The target is an M48 family peptidase from the TACK group.

Target sequence: MKEIRAVLDELKKELGMERRIRVELREMKVKAASVSIKKGVIRLNRYIVSNSEEKCIRYLILHELAHLKLGSTIHGDEFYKVIYSVMDRNDVEDAERRIVKSLMKLNGLSPF

Starting antibody Fv (heavy chain H: and light chain L:, each numbered sequentially): VH: QVQLQHSGGGLEQPGGSLRISCAASGFSVSNHRMSWVRQAPGKGLQWVSTISGSEGSTHYADSVRGRFTVSRDTSKNMVYLQMNSLRVEDTALYYCVKRVLGVDFWGQGTLVTVSS VL: DIQMTQSPATLSVSPGETVTLSCRASQSVRFFGAWYRHKAGQAPMILVSGASDLQSGAPARFSGSGYGTEFTLTITSLQSEDFAVYYCLQTYSDVWTFGQGTKVEVK

All structures here, and the effect of every edit, come from computational prediction rather than measurement.

The first variant combines H:R33->Q, L:R30->G, L:F32->L and L:D94->S, and is predicted to bind far worse than its parent, the starting design. In the parent, H:R33 and L:R30 form salt bridges with the target's D88 and D77 (target residues carry no prefix). L:F32 rests against Y84 and R89, while L:D94 only grazes N90. The variant cannot be placed reliably on the target, and no single edit can be blamed.

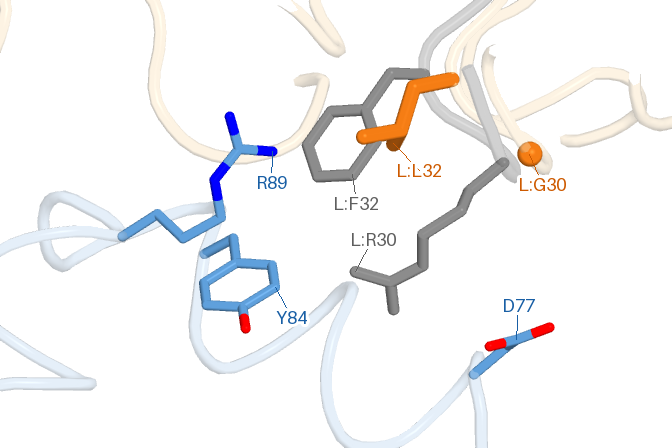
L:F32->L and L:R30->G are overlaid on the parent's pose near D77, Y84 and R89, with old side chains gray, new ones orange and target residues blue. These views use one predicted model apiece and draw its polar contacts as dashes; the text counts only contacts that most of the models share.

H:H32->Y, in CDR-H1, is expected to reduce affinity. The histidine makes only glancing contact with E14 and V86. With the larger tyrosine the binding mode is uncertain, so the contacts do not explain the loss.

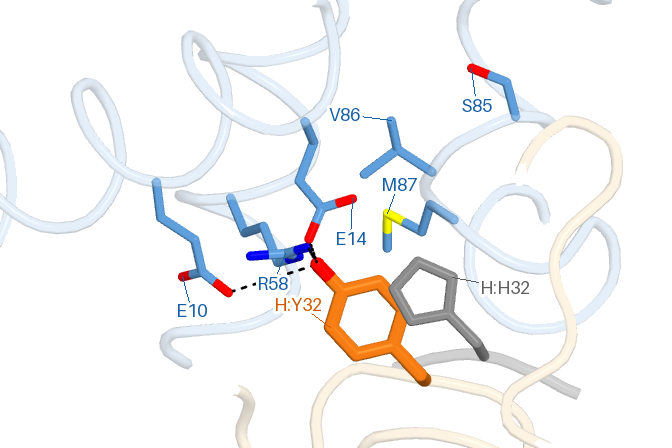
H:H32->Y is shown with target residues including E14, R58 and V86.

With L:F32->Q alone, in CDR-L1, the antibody is predicted to bind far worse. The phenylalanine ring offers a flat surface to Y84 and R89, which a flexible, polar glutamine probably cannot supply. No dependable model of the new complex emerges.

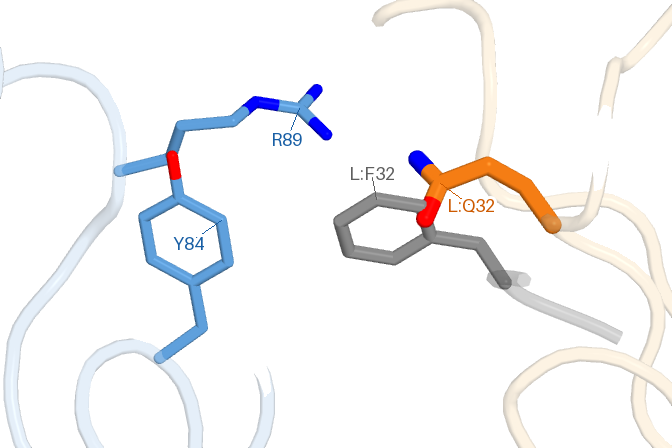
L:F32->Q is overlaid on the parent's pose beside Y84 and R89.

In CDR-L2, L:S52->D is expected to reduce affinity sharply. The serine just reaches K81, so an acid might seem a natural fit, yet the variant finds no clear position on the target. Neighbouring L:D53 already pairs with K81 and lies near E78, and another negative charge may be too much here.

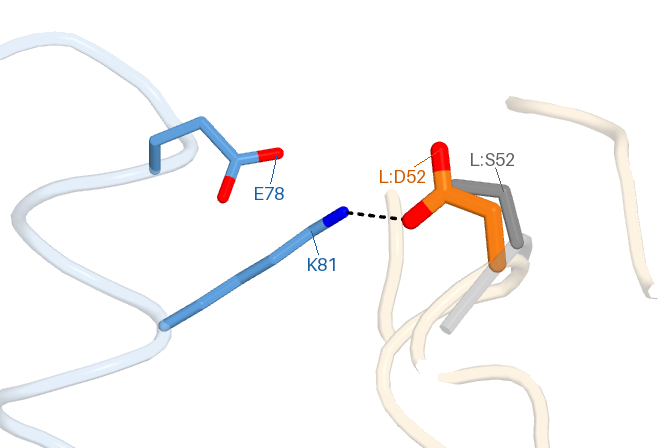
L:S52->D appears with target residues E78 and K81.

A variant with H:N31->F and H:H32->Y in CDR-H1, plus H:R99->N and H:V100->T in CDR-H3, is predicted to bind better. Where H:N31 only brushes the target, H:F31 packs against E54. H:Y32 turns marginal contacts into hydrogen bonds with E14 and R58. H:T100, shaped like valine but bearing a hydroxyl, keeps the packing on S85, hydrogen-bonds to its backbone and also touches V86. Neither residue at H:99 makes a steady contact.

The tyrosine is unfavorable alone, so either it depends on its companions or they outweigh it. All four edits pass into the new parent.

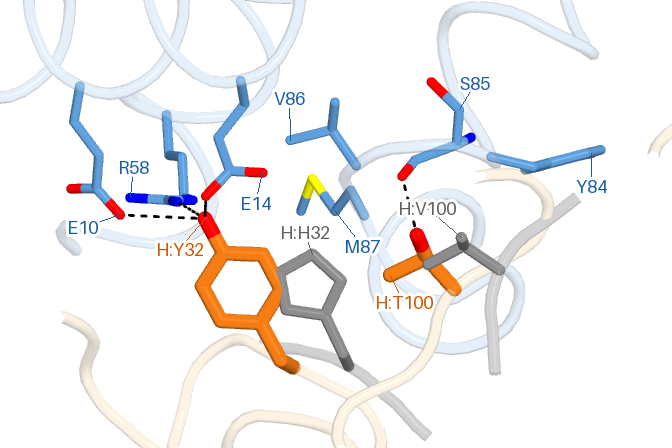
H:H32->Y and H:V100->T are shown with target residues including E14, R58, S85 and V86.

H:G53->A, in CDR-H2, leaves predicted binding about the same. Glycine lightly touches D91, and alanine lightly touches both D91 and K55. Elsewhere, L:Y92 gains packing on R89 and L:D94 a hydrogen bond to N90, while H:S54 loses its hydrogen bond to K55. The parent keeps glycine.

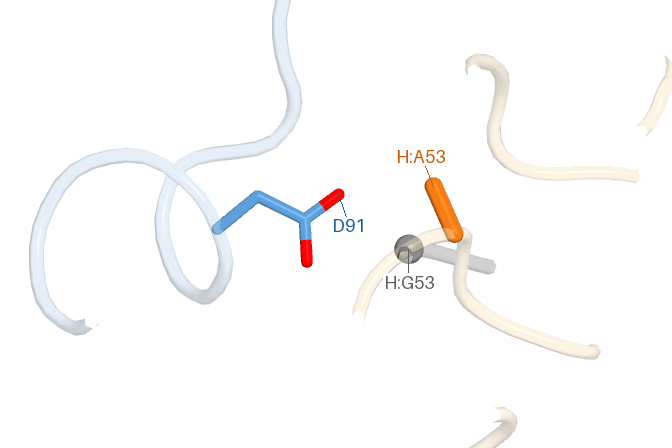
H:G53->A is shown next to target residue D91.

Together, H:S30->R, H:R33->A and H:D104->R are expected to enhance affinity. In CDR-H1, H:R30 forms a salt bridge with E54 where serine has no steady partner, and H:A33 trades the salt bridge with D88 for simple packing. H:104, in CDR-H3, makes no lasting contact before or after. On the light chain, L:Y92 gains packing on R89 as L:F32 loses it, and L:D94 hydrogen-bonds to N90. The three edits are carried forward as a group.

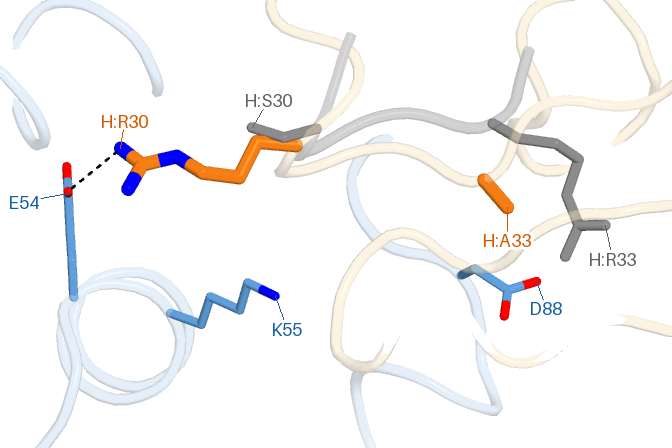
H:R33->A and H:S30->R appear with E54, K55 and D88.

The combination of H:F31->E, H:L101->F and L:D53->E is predicted to bind far worse. In the parent, H:F31 lies against E54 and R58, and L:D53 pairs with K81. H:L101, in CDR-H3, packs against K81 and Y84 and shares a backbone hydrogen bond with Y84. The variant's placement is unresolved. Repulsion from E54, crowding by the new ring and an overlong acid at K81 are all possible causes.

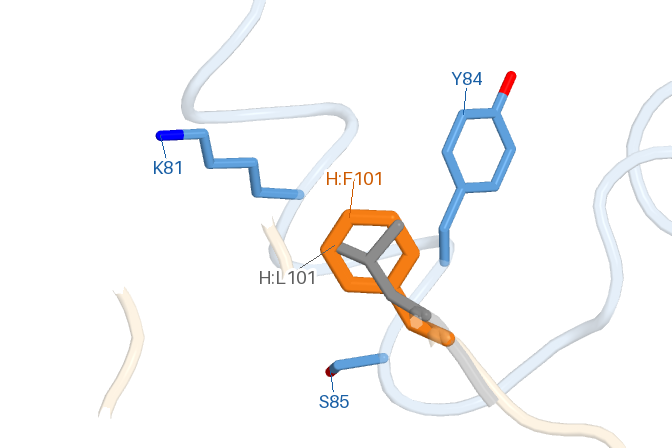
H:L101->F is drawn with K81, Y84 and S85.

L:Y92->F, in CDR-L3, is expected to leave affinity essentially unchanged. Both residues pack against R89 and hydrogen-bond to it through their backbone, so the tyrosine hydroxyl appears dispensable. The parent retains tyrosine.

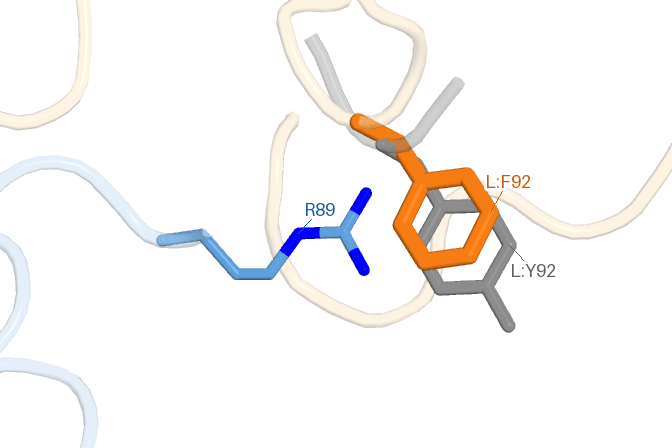
L:Y92->F is shown beside target residue R89.

Tried again on the current parent, H:G53->A is predicted to bind better. Glycine and alanine now both make a backbone hydrogen bond to D91, but with alanine, H:E55 no longer sits close to the target's like-charged D94. The methyl group may steady the loop in a shape that eases this repulsion. The edit is kept, and its earlier neutral result shows how much the surrounding sequence matters.

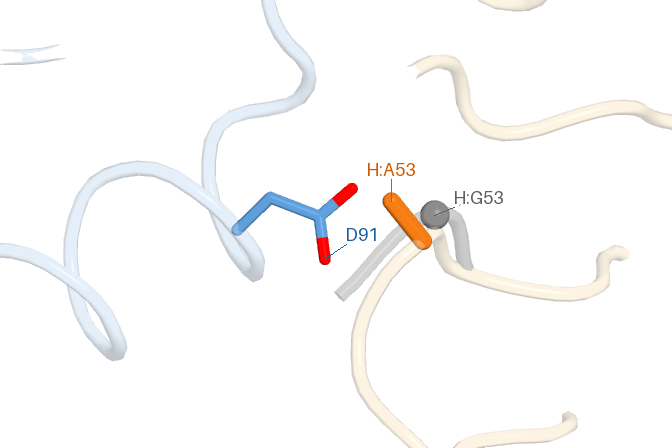
H:G53->A appears with target residue D91.

The reversion H:A33->R is expected to reduce affinity. Arginine recovers its salt bridge with D88, and the light chain gains contacts with R89 and K81. However, H:A53 and H:S54 lose their backbone hydrogen bonds to D91, and H:Y32 loses packing on E14. The long side chain seems to keep CDR-H2 from seating, at a cost the salt bridge does not repay. Alanine stays.

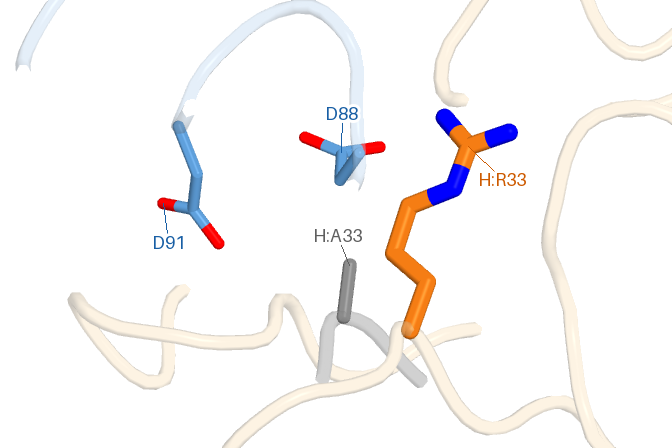
H:A33->R is shown with D88 and D91.

Reversing a charge in CDR-L3 with L:D94->R gives a variant predicted to bind better. Arginine keeps the hydrogen bond to N90 and adds packing against it. L:F32 also regains contact with R89, though H:Y32 loses packing on E14. Longer reach probably helps, and a positive charge may suit a stretch of target that includes D88, D91 and D94. This variant becomes the parent.

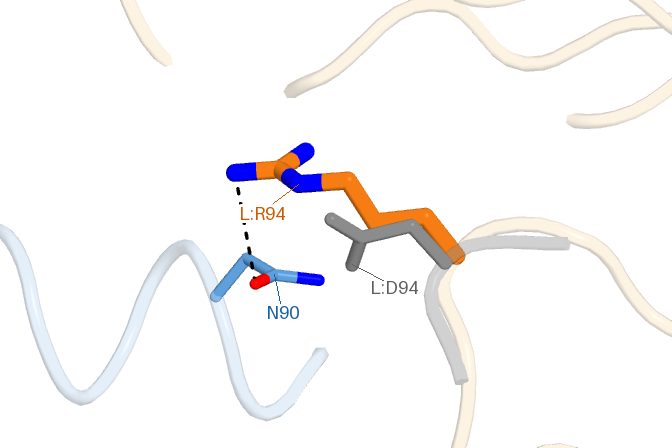
L:D94->R is drawn beside target residue N90.

H:L101->Y is expected to reduce affinity greatly. Tyrosine preserves leucine's packing on K81 and Y84 and the backbone hydrogen bond with Y84, and even adds contact with S85. The contacts therefore do not account for the loss, although the rigid ring may fit this helix less comfortably than leucine.

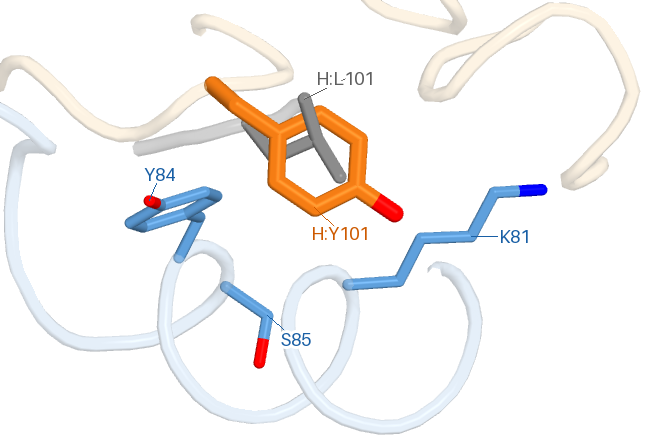
H:L101->Y appears with K81, Y84 and S85.

A variant carrying H:Y32->H, H:E55->H, L:F31->K and L:Y92->E is predicted to bind far worse. It has plenty of polar contacts: H:H32 hydrogen-bonds to E14, R58 and the V86 backbone, H:H55 reaches R98, and L:K31 and L:E92 form salt bridges with D77 and R89.

Against this, the broad packing of L:F31 across D77, Y80, K81 and Y84 disappears. L:R30 loses D77, H:L101 and L:G50 lose their contacts with K81, and L:R94 ends up near the like-charged R97. The new charge pairs seem a poor exchange for a close fit on this helix, though the four edits cannot be separated.

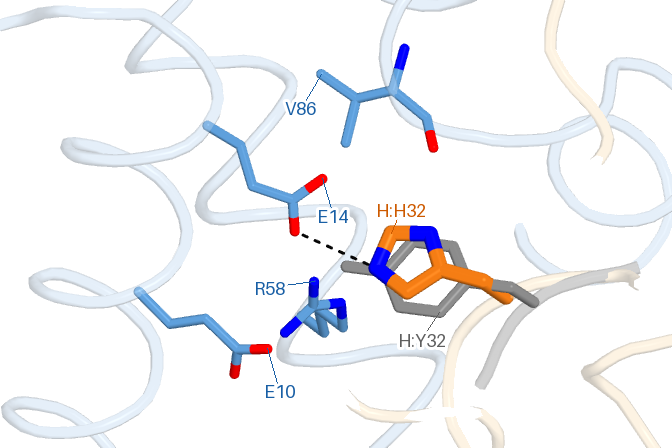
H:Y32->H is shown with E10, E14, R58 and V86.

Making H:A33->E, H:S54->N and L:G50->W together is expected to reduce affinity steeply. H:E33 puts an acid against the acidic D88. H:N54 touches K55 but gives up serine's backbone hydrogen bond to D91 and packing on D94. In CDR-L2, L:W50 replaces a backbone hydrogen bond to K81 with packing on K81 and Y84, apparently displacing H:L101, which loses its hold on both.

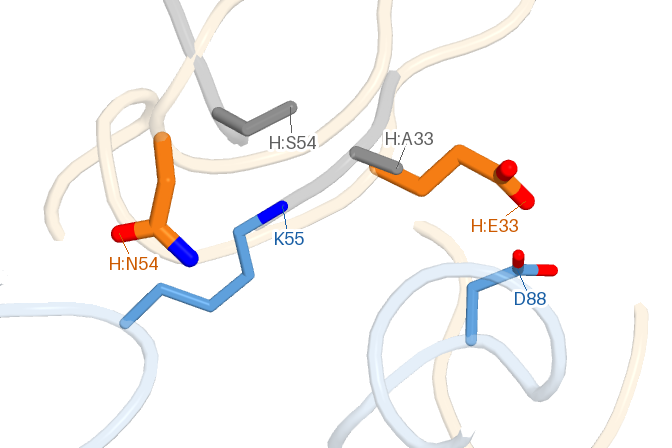
H:S54->N and H:A33->E are shown near K55 and D88, with the parent overlaid on the variant's pose.

On its own, L:G50->L is predicted to bind far worse. Leucine rests against K81, but the backbone hydrogen bond is gone. The heavy chain also loses packing, with H:Y32 leaving V86, H:T100 leaving S85 and H:L101 leaving K81. As with tryptophan, bulk here seems to wedge open a region where glycine allows close approach.

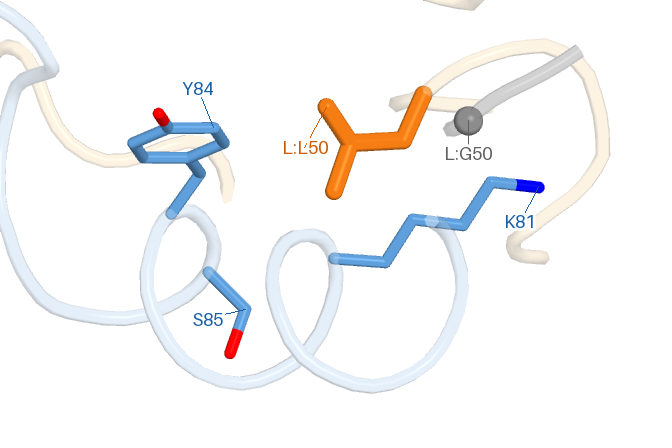
L:G50->L is drawn with K81, Y84 and S85.

The set H:F31->R, H:A53->G, H:N99->Y and H:T100->N is expected to reduce affinity by a wide margin. Where H:F31 spreads over E54, K55 and R58, arginine forms salt bridges with E10 and E54 but lies against the positive R58. H:G53 loses alanine's backbone hydrogen bonds to K55 and D91. H:Y99 packs on D88 as the asparagine now does, and H:N100 swaps packing on S85 and V86 for hydrogen bonds to E14 and the S85 backbone. Again, added polar contacts do not appear to make up for lost fit.

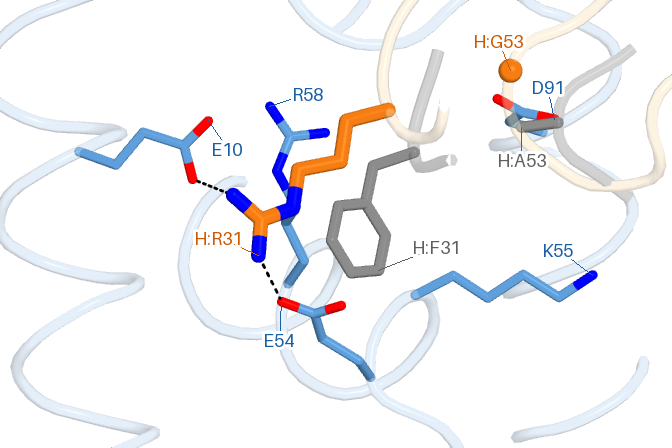
H:F31->R and H:A53->G appear with E10, E54, K55, R58 and D91.

The best design is the parent established by L:D94->R, and it is predicted to bind far better than the starting antibody. It also carries H:S30->R, H:N31->F, H:H32->Y, H:R33->A, H:G53->A, H:R99->N, H:V100->T and H:D104->R.

Final sequence: VH: QVQLQHSGGGLEQPGGSLRISCAASGFSVRFYAMSWVRQAPGKGLQWVSTISASEGSTHYADSVRGRFTVSRDTSKNMVYLQMNSLRVEDTALYYCVKNTLGVRFWGQGTLVTVSS VL: DIQMTQSPATLSVSPGETVTLSCRASQSVRFFGAWYRHKAGQAPMILVSGASDLQSGAPARFSGSGYGTEFTLTITSLQSEDFAVYYCLQTYSRVWTFGQGTKVEVK

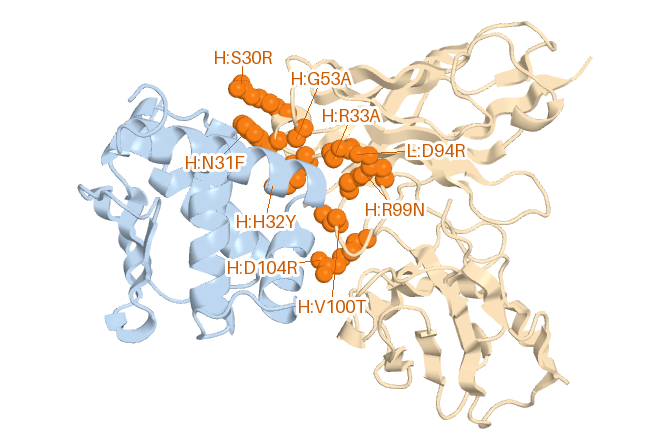
The final complex is shown with the target pale blue, the binder pale orange and side chains that differ from the start as orange spheres.

Against this target, the predictions favor a snug fit on the helix running from D77 to V86. That means aromatic rings at L:31 and L:32, leucine at H:101, a compact threonine at H:100 and glycine at L:50, flanked by salt bridges from L:R30 to D77 and from L:D53 to K81.

Around D88 to D91, they favor alanine at H:33 and H:53, with serine retained at H:54, so that the CDR-H2 backbone can reach D91. Either tyrosine or phenylalanine serves at L:92 against R89, and arginine at L:94 suits N90. H:F31 covers E54, K55 and R58, H:Y32 and H:K98 engage E14, and H:N99 rests on D88. The edits at H:30, H:31, H:32, H:99, H:100 and H:104 are supported only in groups, and neither H:R30 nor H:R104 holds a steady contact in the final model.

The predictions disfavor bulk at L:50, an aromatic ring at H:101, long charged side chains at H:33, an acid at L:52, and giving up aromatic packing for polar or charged groups, even when those form new salt bridges.